User: The target is a cupin type-2 domain-containing protein from Actinomycetes.

Target sequence: MIDRRLLLRTSGGAAAGALGAIALSSTAAAAAEPAGHSTAHHPVDPDPTAGVTRTLLQEHPSPAEGWEAVQTLVQIPRHKESGRHSHPGIEVGYIIHGDVLMEFDDRPPLRLRTGDPFFIPDGAVHNARNVGTVTTMMLSTYVVDETKPLVTTY

Starting minibinder sequence: MSELYRQIIDLLRRLLRNPDAAARARIARALEEAVERVKDPALRRAFYRLMRHGGADSFGDLSDELIRRLIRIVEEA

This is the structural model for those sequences.
Amino acid sequence: MIDRRLLLRTSGGAAAGALGAIALSSTAAAAAEPAGHSTAHHPVDPDPTAGVTRTLLQEHPSPAEGWEAVQTLVQIPRHKESGRHSHPGIEVGYIIHGDVLMEFDDRPPLRLRTGDPFFIPDGAVHNARNVGTVTTMMLSTYVVDETKPLVTTY
Amino acid sequence: MSELYRQIIDLLRRLLRNPDAAARARIARALEEAVERVKDPALRRAFYRLMRHGGADSFGDLSDELIRRLIRIVEEA
Repeated sequence: MIDRRLLLRTSGGAAAGALGAIALSSTAAAAAEPAGHSTAHHPVDPDPTAGVTRTLLQEHPSPAEGWEAVQTLVQIPRHKESGRHSHPGIEVGYIIHGDVLMEFDDRPPLRLRTGDPFFIPDGAVHNARNVGTVTTMMLSTYVVDETKPLVTTY
Repeated sequence: MSELYRQIIDLLRRLLRNPDAAARARIARALEEAVERVKDPALRRAFYRLMRHGGADSFGDLSDELIRRLIRIVEEA
């Protein structure tokens, strides 16, 4: 109670939580060699998810037992995409910067720009595609089953 | 220690020994299947919290440091 407002001001510098969560793993997966020895048949985009990062900003237990609030900064380089994936819960997000086509398996795509919020229903398979000219930055907040992976890829 | 937990530790050690991305992906899928059979929700939570801390979408993306931490967690479970 005492420091709720003060805690919010200090957590506004969420840099502390993000420092330990360097999301280089996506770039490591993107470093899987393109099939350079067979370049004659290789597409011009050897890895459409290369350079995409999901940096943990914070995570906390929710009031509902077994469910966590998770918040990430998602960065998608120009001409890249998150890849088709789902979460074991919901996502409520906000486009900090960029121009995104949010594609879904079961509904029409949504065009999202800087300042637009978005919602991903529980288990919905979606793909965030950067259709702009700058790195997309999205603030993604999840309420998810703590005993499952945050991302399931298809 | 249970047979499932020994299997999980073995898969984690195989990740440490395999730098090849395709091999790591196969091992990671087997590890995910094994972790899903863990009945202790606290252990499953610990696994997926470490994935999130490492920015990893798959167990194959974890650093060796985080893999070793998971081995210790399972050994102490």

All structures and outcomes here are computed predictions, with no binding measurements behind them.

Is D57R in the binder likely to hurt the interaction?

Model: Yes, it likely hurts it. Asp57, in a binder loop, forms a salt bridge with the target's Arg54 and rests against its Val151. Arginine would put like charges together, which may be why the variant has no reliable placement on the target. The starting design remains the parent, the best so far.

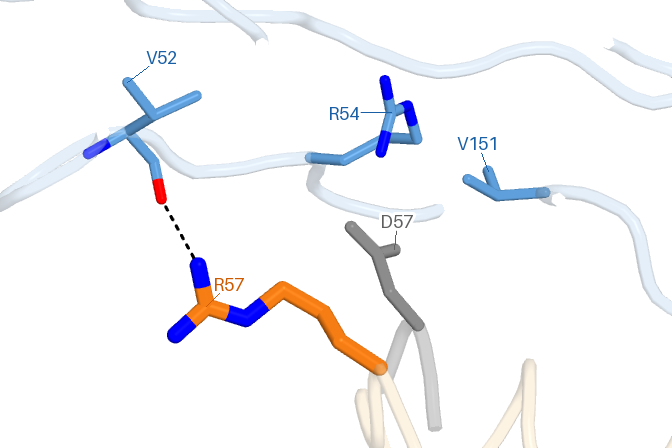
Binder edit D57R, with the old side chain gray, the new one orange and target residues Val52, Arg54 and Val151 blue. The close-ups each come from a single predicted structure, whose polar contacts are dashed; the text goes by what most predictions agree on, which may be fewer bonds.

User: What is the net effect of R44Q/R49E/D61M on binding?

Model: A predicted net loss, so the parent stays. On the binder's third helix, Arg44 lies against target Thr147, while Arg49 pairs with target Glu59 and Glu68. Loop residue Asp61 has no steady contact. The variant's docking is uncertain. Putting glutamate beside two glutamates is a plausible cause, though the edits aren't separated.

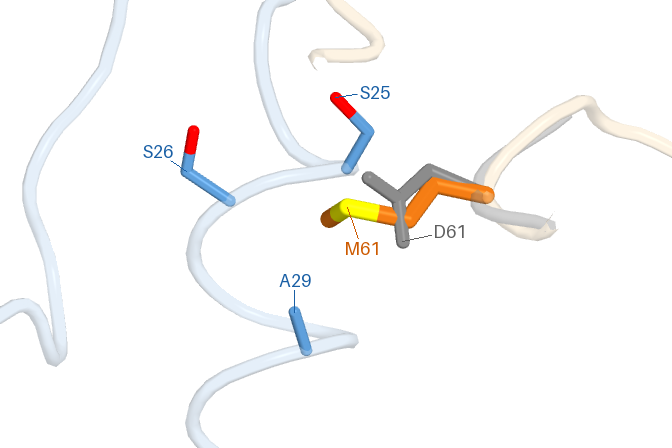
D61M overlaid on the parent's pose, near target Ser25, Ser26 and Ala29.

User: How does the R45M/A56L/D57P variant bind compared with the parent?

Model: More weakly, by prediction, and it is dropped. Binder Arg45, also on helix 3, bridges to target Glu68 and Glu146, whereas Ala56 has no consistent partner. Methionine and proline cannot supply the salt bridges of Arg45 and Asp57, and proline also restricts the loop. Any of this could explain why no dependable pose emerges.

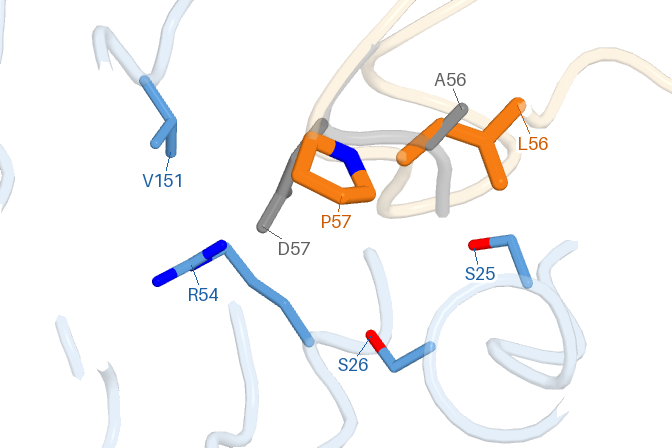
D57P and A56L overlaid on the parent's pose, with target Ser25, Ser26, Arg54 and Val151.

User: How does H53R affect the thermodynamic favourability of binding?

Model: It is predicted to go up, and this variant becomes the parent. Histidine and arginine at this helix 3 position both only graze target Leu56. The pose shifts, and binder Arg45 loses its salt bridge to target Glu68. Extra positive charge may suit the acidic surface nearby, but the contacts don't explain the gain.

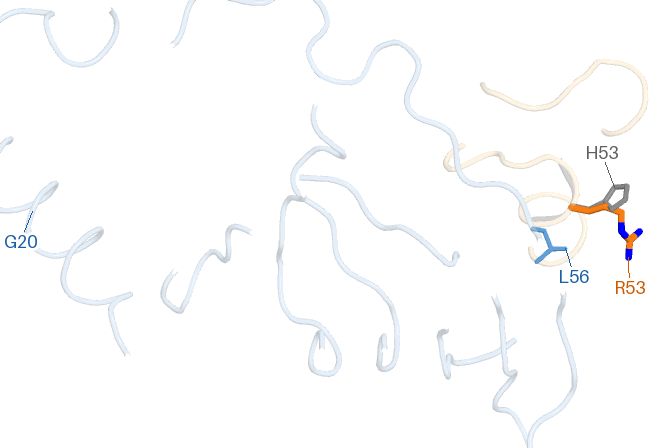
H53R with target Gly20 and Leu56.

User: R45Y/R49E/R52Q: keep or toss?

Model: Toss; predicted binding worsens sharply. In the parent, Arg45 pairs with target Glu146 and Arg49 with target Glu59. Arg52 bridges to the target's Glu59 and Glu68 while leaning on its Val70 and Leu150. The edits remove all these positive charges and add a negative one, which probably explains why the variant finds no convincing fit.

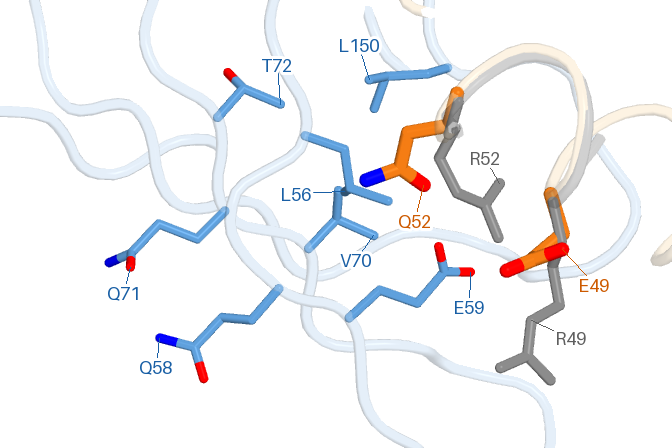
R52Q and R49E overlaid on the parent's pose, with target residues including Glu59, Val70 and Leu150.

User: Does Y48D/D57V favour or disfavour binding?

Model: It strongly disfavours it in the prediction, so neither edit stays. Binder Tyr48, on helix 3, lays its ring against Thr147, Lys148 and Pro149 in a target loop. Aspartate is too short and polar to replace that broad surface, and Val57 gives up the charge pairing with target Arg54. The variant cannot be placed reliably, and either edit could contribute.

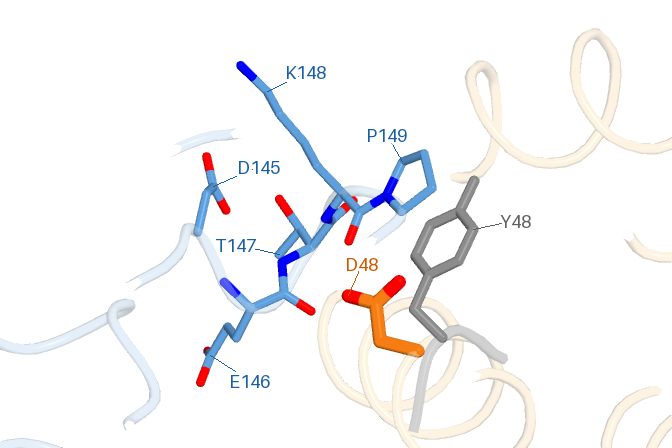
Y48D overlaid on the parent's pose, beside the target loop from Asp145 to Pro149.

User: Is R44K/R49K/G55Y likely to harm the interaction?

Model: Yes, likely by a lot, and it is set aside. In this parent, Arg44 hydrogen-bonds to the backbone of target Thr147, Arg49 pairs with target Glu59, and loop residue Gly55 brushes target Arg54. The variant has no clear binding position despite keeping its charge. Lysine may not reproduce arginine's reach and hydrogen bonding, or tyrosine may crowd the loop.

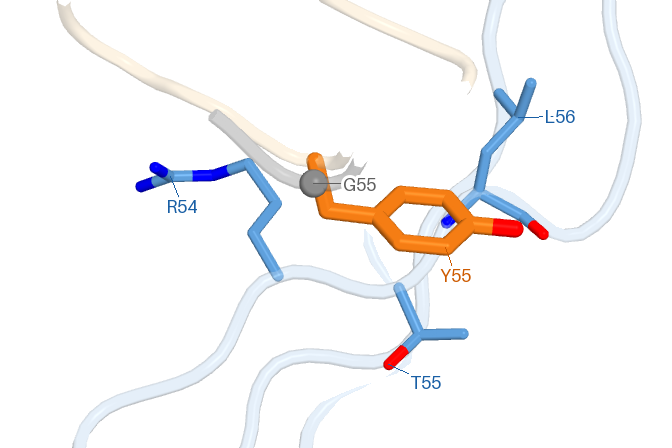
G55Y overlaid on the parent's pose, with target Arg54, Thr55 and Leu56.

User: What is the net effect of altering the parent with R44L/Y48D/R52W?

Model: A large predicted loss, leaving the parent in place. Leucine cannot make Arg44's side-chain hydrogen bond to target Thr147, and aspartate removes the ring at 48. Tryptophan might cover the target's Val70 and Leu150, but cannot replace Arg52's salt bridges. The docking becomes uncertain, perhaps from these losses together.

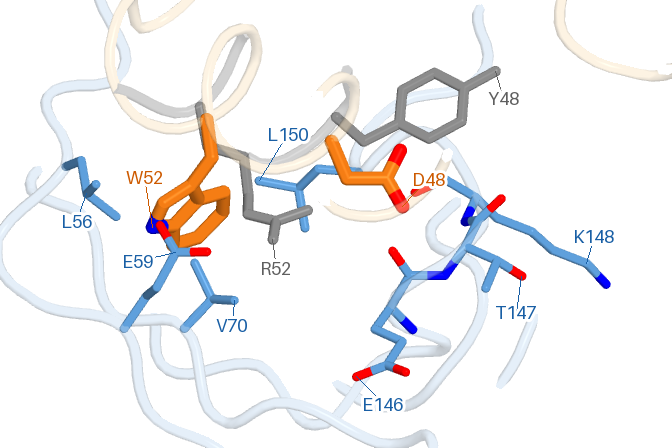
R52W and Y48D overlaid on the parent's pose, with target residues including Glu59, Val70, Thr147 and Leu150.

User: How does the D57I variant bind relative to the parent?

Model: It is expected to bind more weakly and is not kept. Isoleucine could suit the neighbouring target Val151, but it forfeits the salt bridge to target Arg54, and no trustworthy pose results. In this parent, the charge pair seems worth more than added hydrophobic surface.

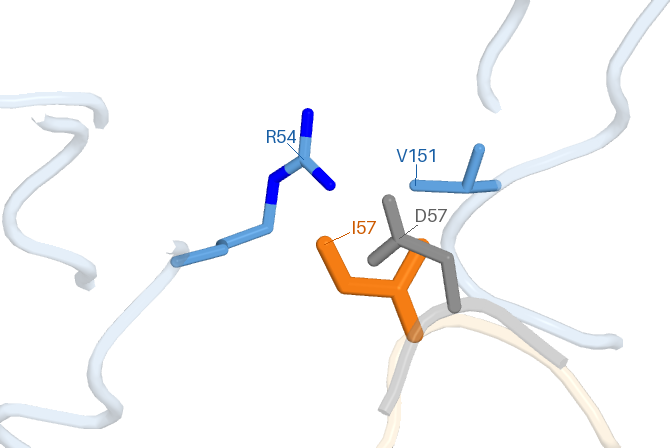
D57I overlaid on the parent's pose, with target Arg54 and Val151.

User: What does R45Q/Y48H/R53I do to the favourability of binding?

Model: It falls steeply in the prediction, so the parent stands. Glutamine removes Arg45's charge pairing with target Glu146, and histidine offers a smaller, more polar ring to the target's Thr147 to Pro149 stretch. Isoleucine replaces the earlier beneficial Arg53, which only skims target Leu56. The variant's placement is doubtful, and no single edit can be blamed.

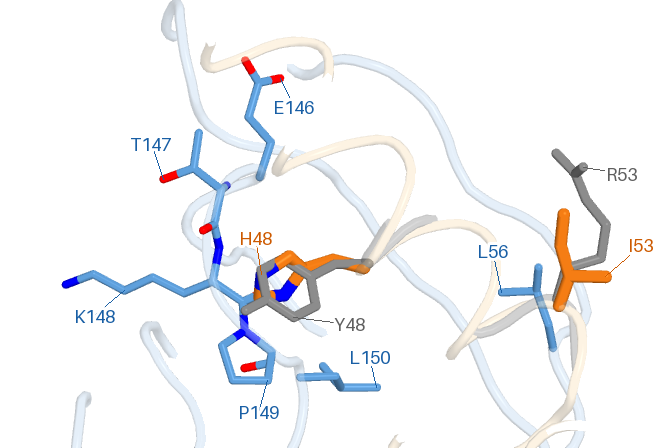
Y48H and R53I overlaid on the parent's pose, with target Leu56 and Glu146 through Leu150.

User: Keep or toss R44Y/R52K/D57P?

Model: Toss; modelled binding is far worse, with no well-defined pose. The edits replace Arg44 at target Thr147, Arg52 at target Glu59 and Glu68, and Asp57 at target Arg54. Lysine keeps the charge at 52 but may span the glutamates less well. Tyrosine's bulk or proline's rigidity could matter just as much.

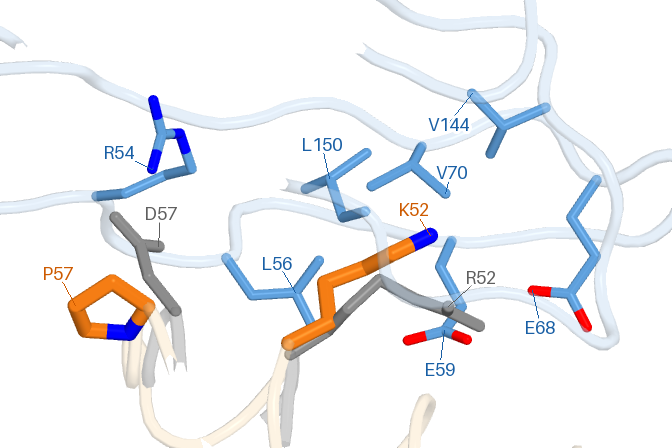
R52K and D57P overlaid on the parent's pose, with target residues including Arg54, Glu59, Glu68 and Val70.

User: Does E32Q/D57I/R69E favour or disfavour binding?

Model: It strongly favours predicted binding, and all three edits enter the parent. Ile57 trades the salt bridge for packing against target Arg54, while still meeting target Val151. On binder helix 2, Gln32 lightly touches target Pro149, where glutamate had no steady contact. Position 69, on helix 4, has no regular target contact before or after.

Because D57I alone was unfavourable in the same parent, the gain needs one or both companion edits. They may alter the binder's charge distribution or helix packing, but the contacts don't show how.

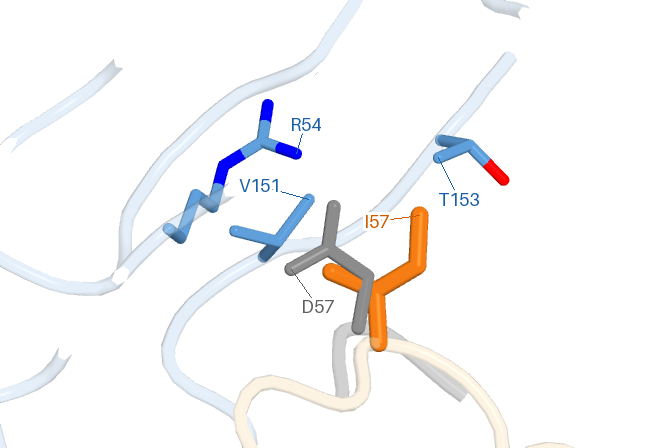
D57I with target Arg54, Val151 and Thr153.

User: Is G54A/I57V likely to hurt the interaction?

Model: No, it should actually help, and this is the new parent. The smaller Val57 sits against target Arg54 and Val151, just as isoleucine does. Binder position 54, at the end of helix 3, has no steady target contact as glycine or alanine. Alanine generally stabilises helices better, so the benefit may be indirect, though neither edit is tested alone.

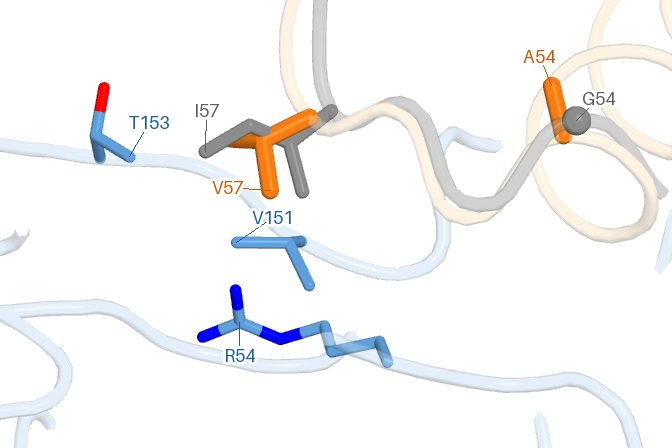
I57V and G54A with target Arg54, Val151 and Thr153.

User: What is the net effect of A56V/V57I?

Model: Essentially none is predicted, so the parent keeps Ala56 and Val57. Binder position 56 still has no consistent partner. Ile57 retains the contacts with target Arg54 and Val151 and also reaches target Leu24, without an evident benefit. Either branched side chain seems acceptable at 57 in this setting.

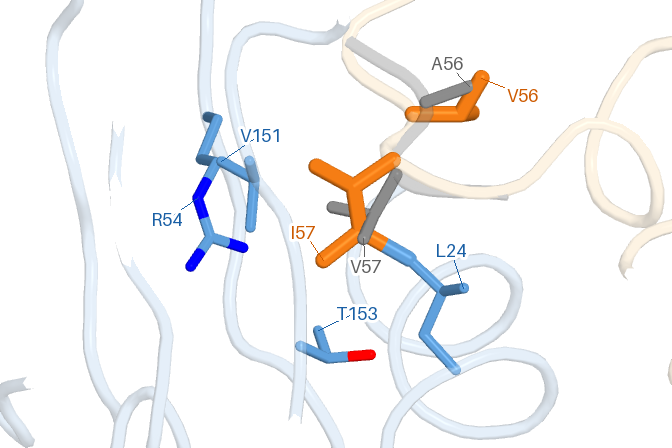
V57I and A56V, with the parent overlaid on the variant's pose, near target Leu24, Arg54, Val151 and Thr153.

User: How does the R45L/R49N/G55F variant bind compared with the parent?

Model: Much more weakly, by prediction, and it is discarded. The parent's Arg45 pairs with target Glu146, and its Arg49 with target Glu59 and Glu68. Neutral replacements cannot make those salt bridges, while phenylalanine adds bulk where Gly55 just grazes target Arg54. Lost attraction, loop strain or both could leave the pose unresolved.

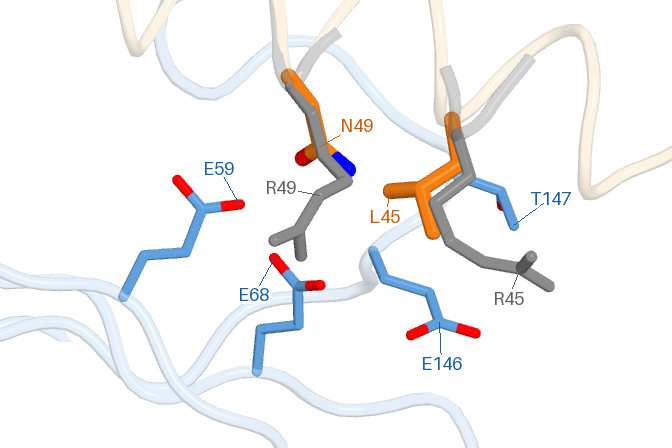
R45L and R49N overlaid on the parent's pose, with target Glu59, Glu68, Glu146 and Thr147.

User: How does P41R/Y48W/V57I affect the favourability of binding?

Model: It rises in the prediction, and all three edits are kept. On helix 3, Arg41 packs against target Thr147, which proline hardly reached. Trp48 preserves tyrosine's contacts with target Thr147, Lys148 and Pro149 and adds a hydrogen bond to the Thr147 backbone, as its indole NH allows. Ile57 has the same partners as valine, and binder Arg45 regains its bridge to target Glu68. A closer grip on the target loop plausibly helps, but the credit cannot be divided.

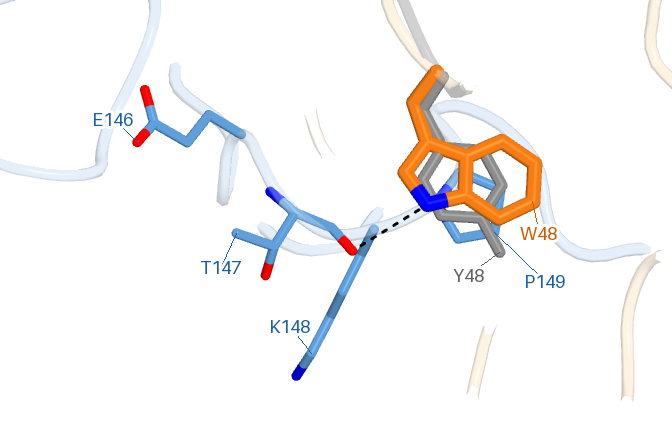
Y48W with target Glu146, Thr147, Lys148 and Pro149.

User: Which design is best overall?

Model: That last variant, which carries E32Q/P41R/Y48W/H53R/G54A/D57I/R69E. Its interface is confidently modelled, and its predicted binding is far better than the starting design's.

Final sequence: MSELYRQIIDLLRRLLRNPDAAARARIARALQEAVERVKDRALRRAFWRLMRRAGAISFGDLSDELIRELIRIVEEA

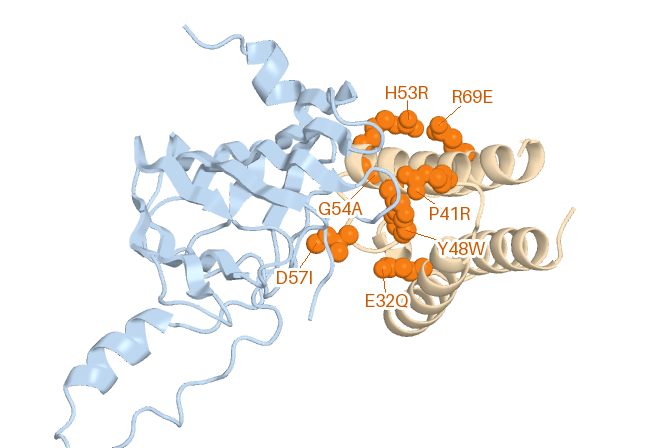
The final complex, with the target pale blue, the binder pale orange and side chains that differ from the start as orange spheres.

User: What does this target want from a binder?

Model: The predictions favour an arginine-rich helix facing the target's Glu59, Glu68 and Glu146. Binder Arg45, Arg49 and Arg52 supply the salt bridges, and Arg52 also covers target Val70 and Leu150. A large aromatic at 48, tryptophan in the best design, lies along the target's Thr147 to Pro149 loop, with binder Arg41 and Arg44 against Thr147. Arginine is also preferred to histidine at 53, despite little direct contact.

Binder position 57 faces target Arg54 and Val151, and its preference depends on context. Aspartate beats isoleucine as a lone swap, but isoleucine or valine serves well in designs carrying Gln32 and Glu69.

The predictions argue against arginine at 57. They also disfavour variants that replace Arg44, Arg45, Arg49 or Arg52, shrink the ring at 48, or put an aromatic at 55 or proline at 57. Those changes come only in combinations, so their individual costs remain uncertain.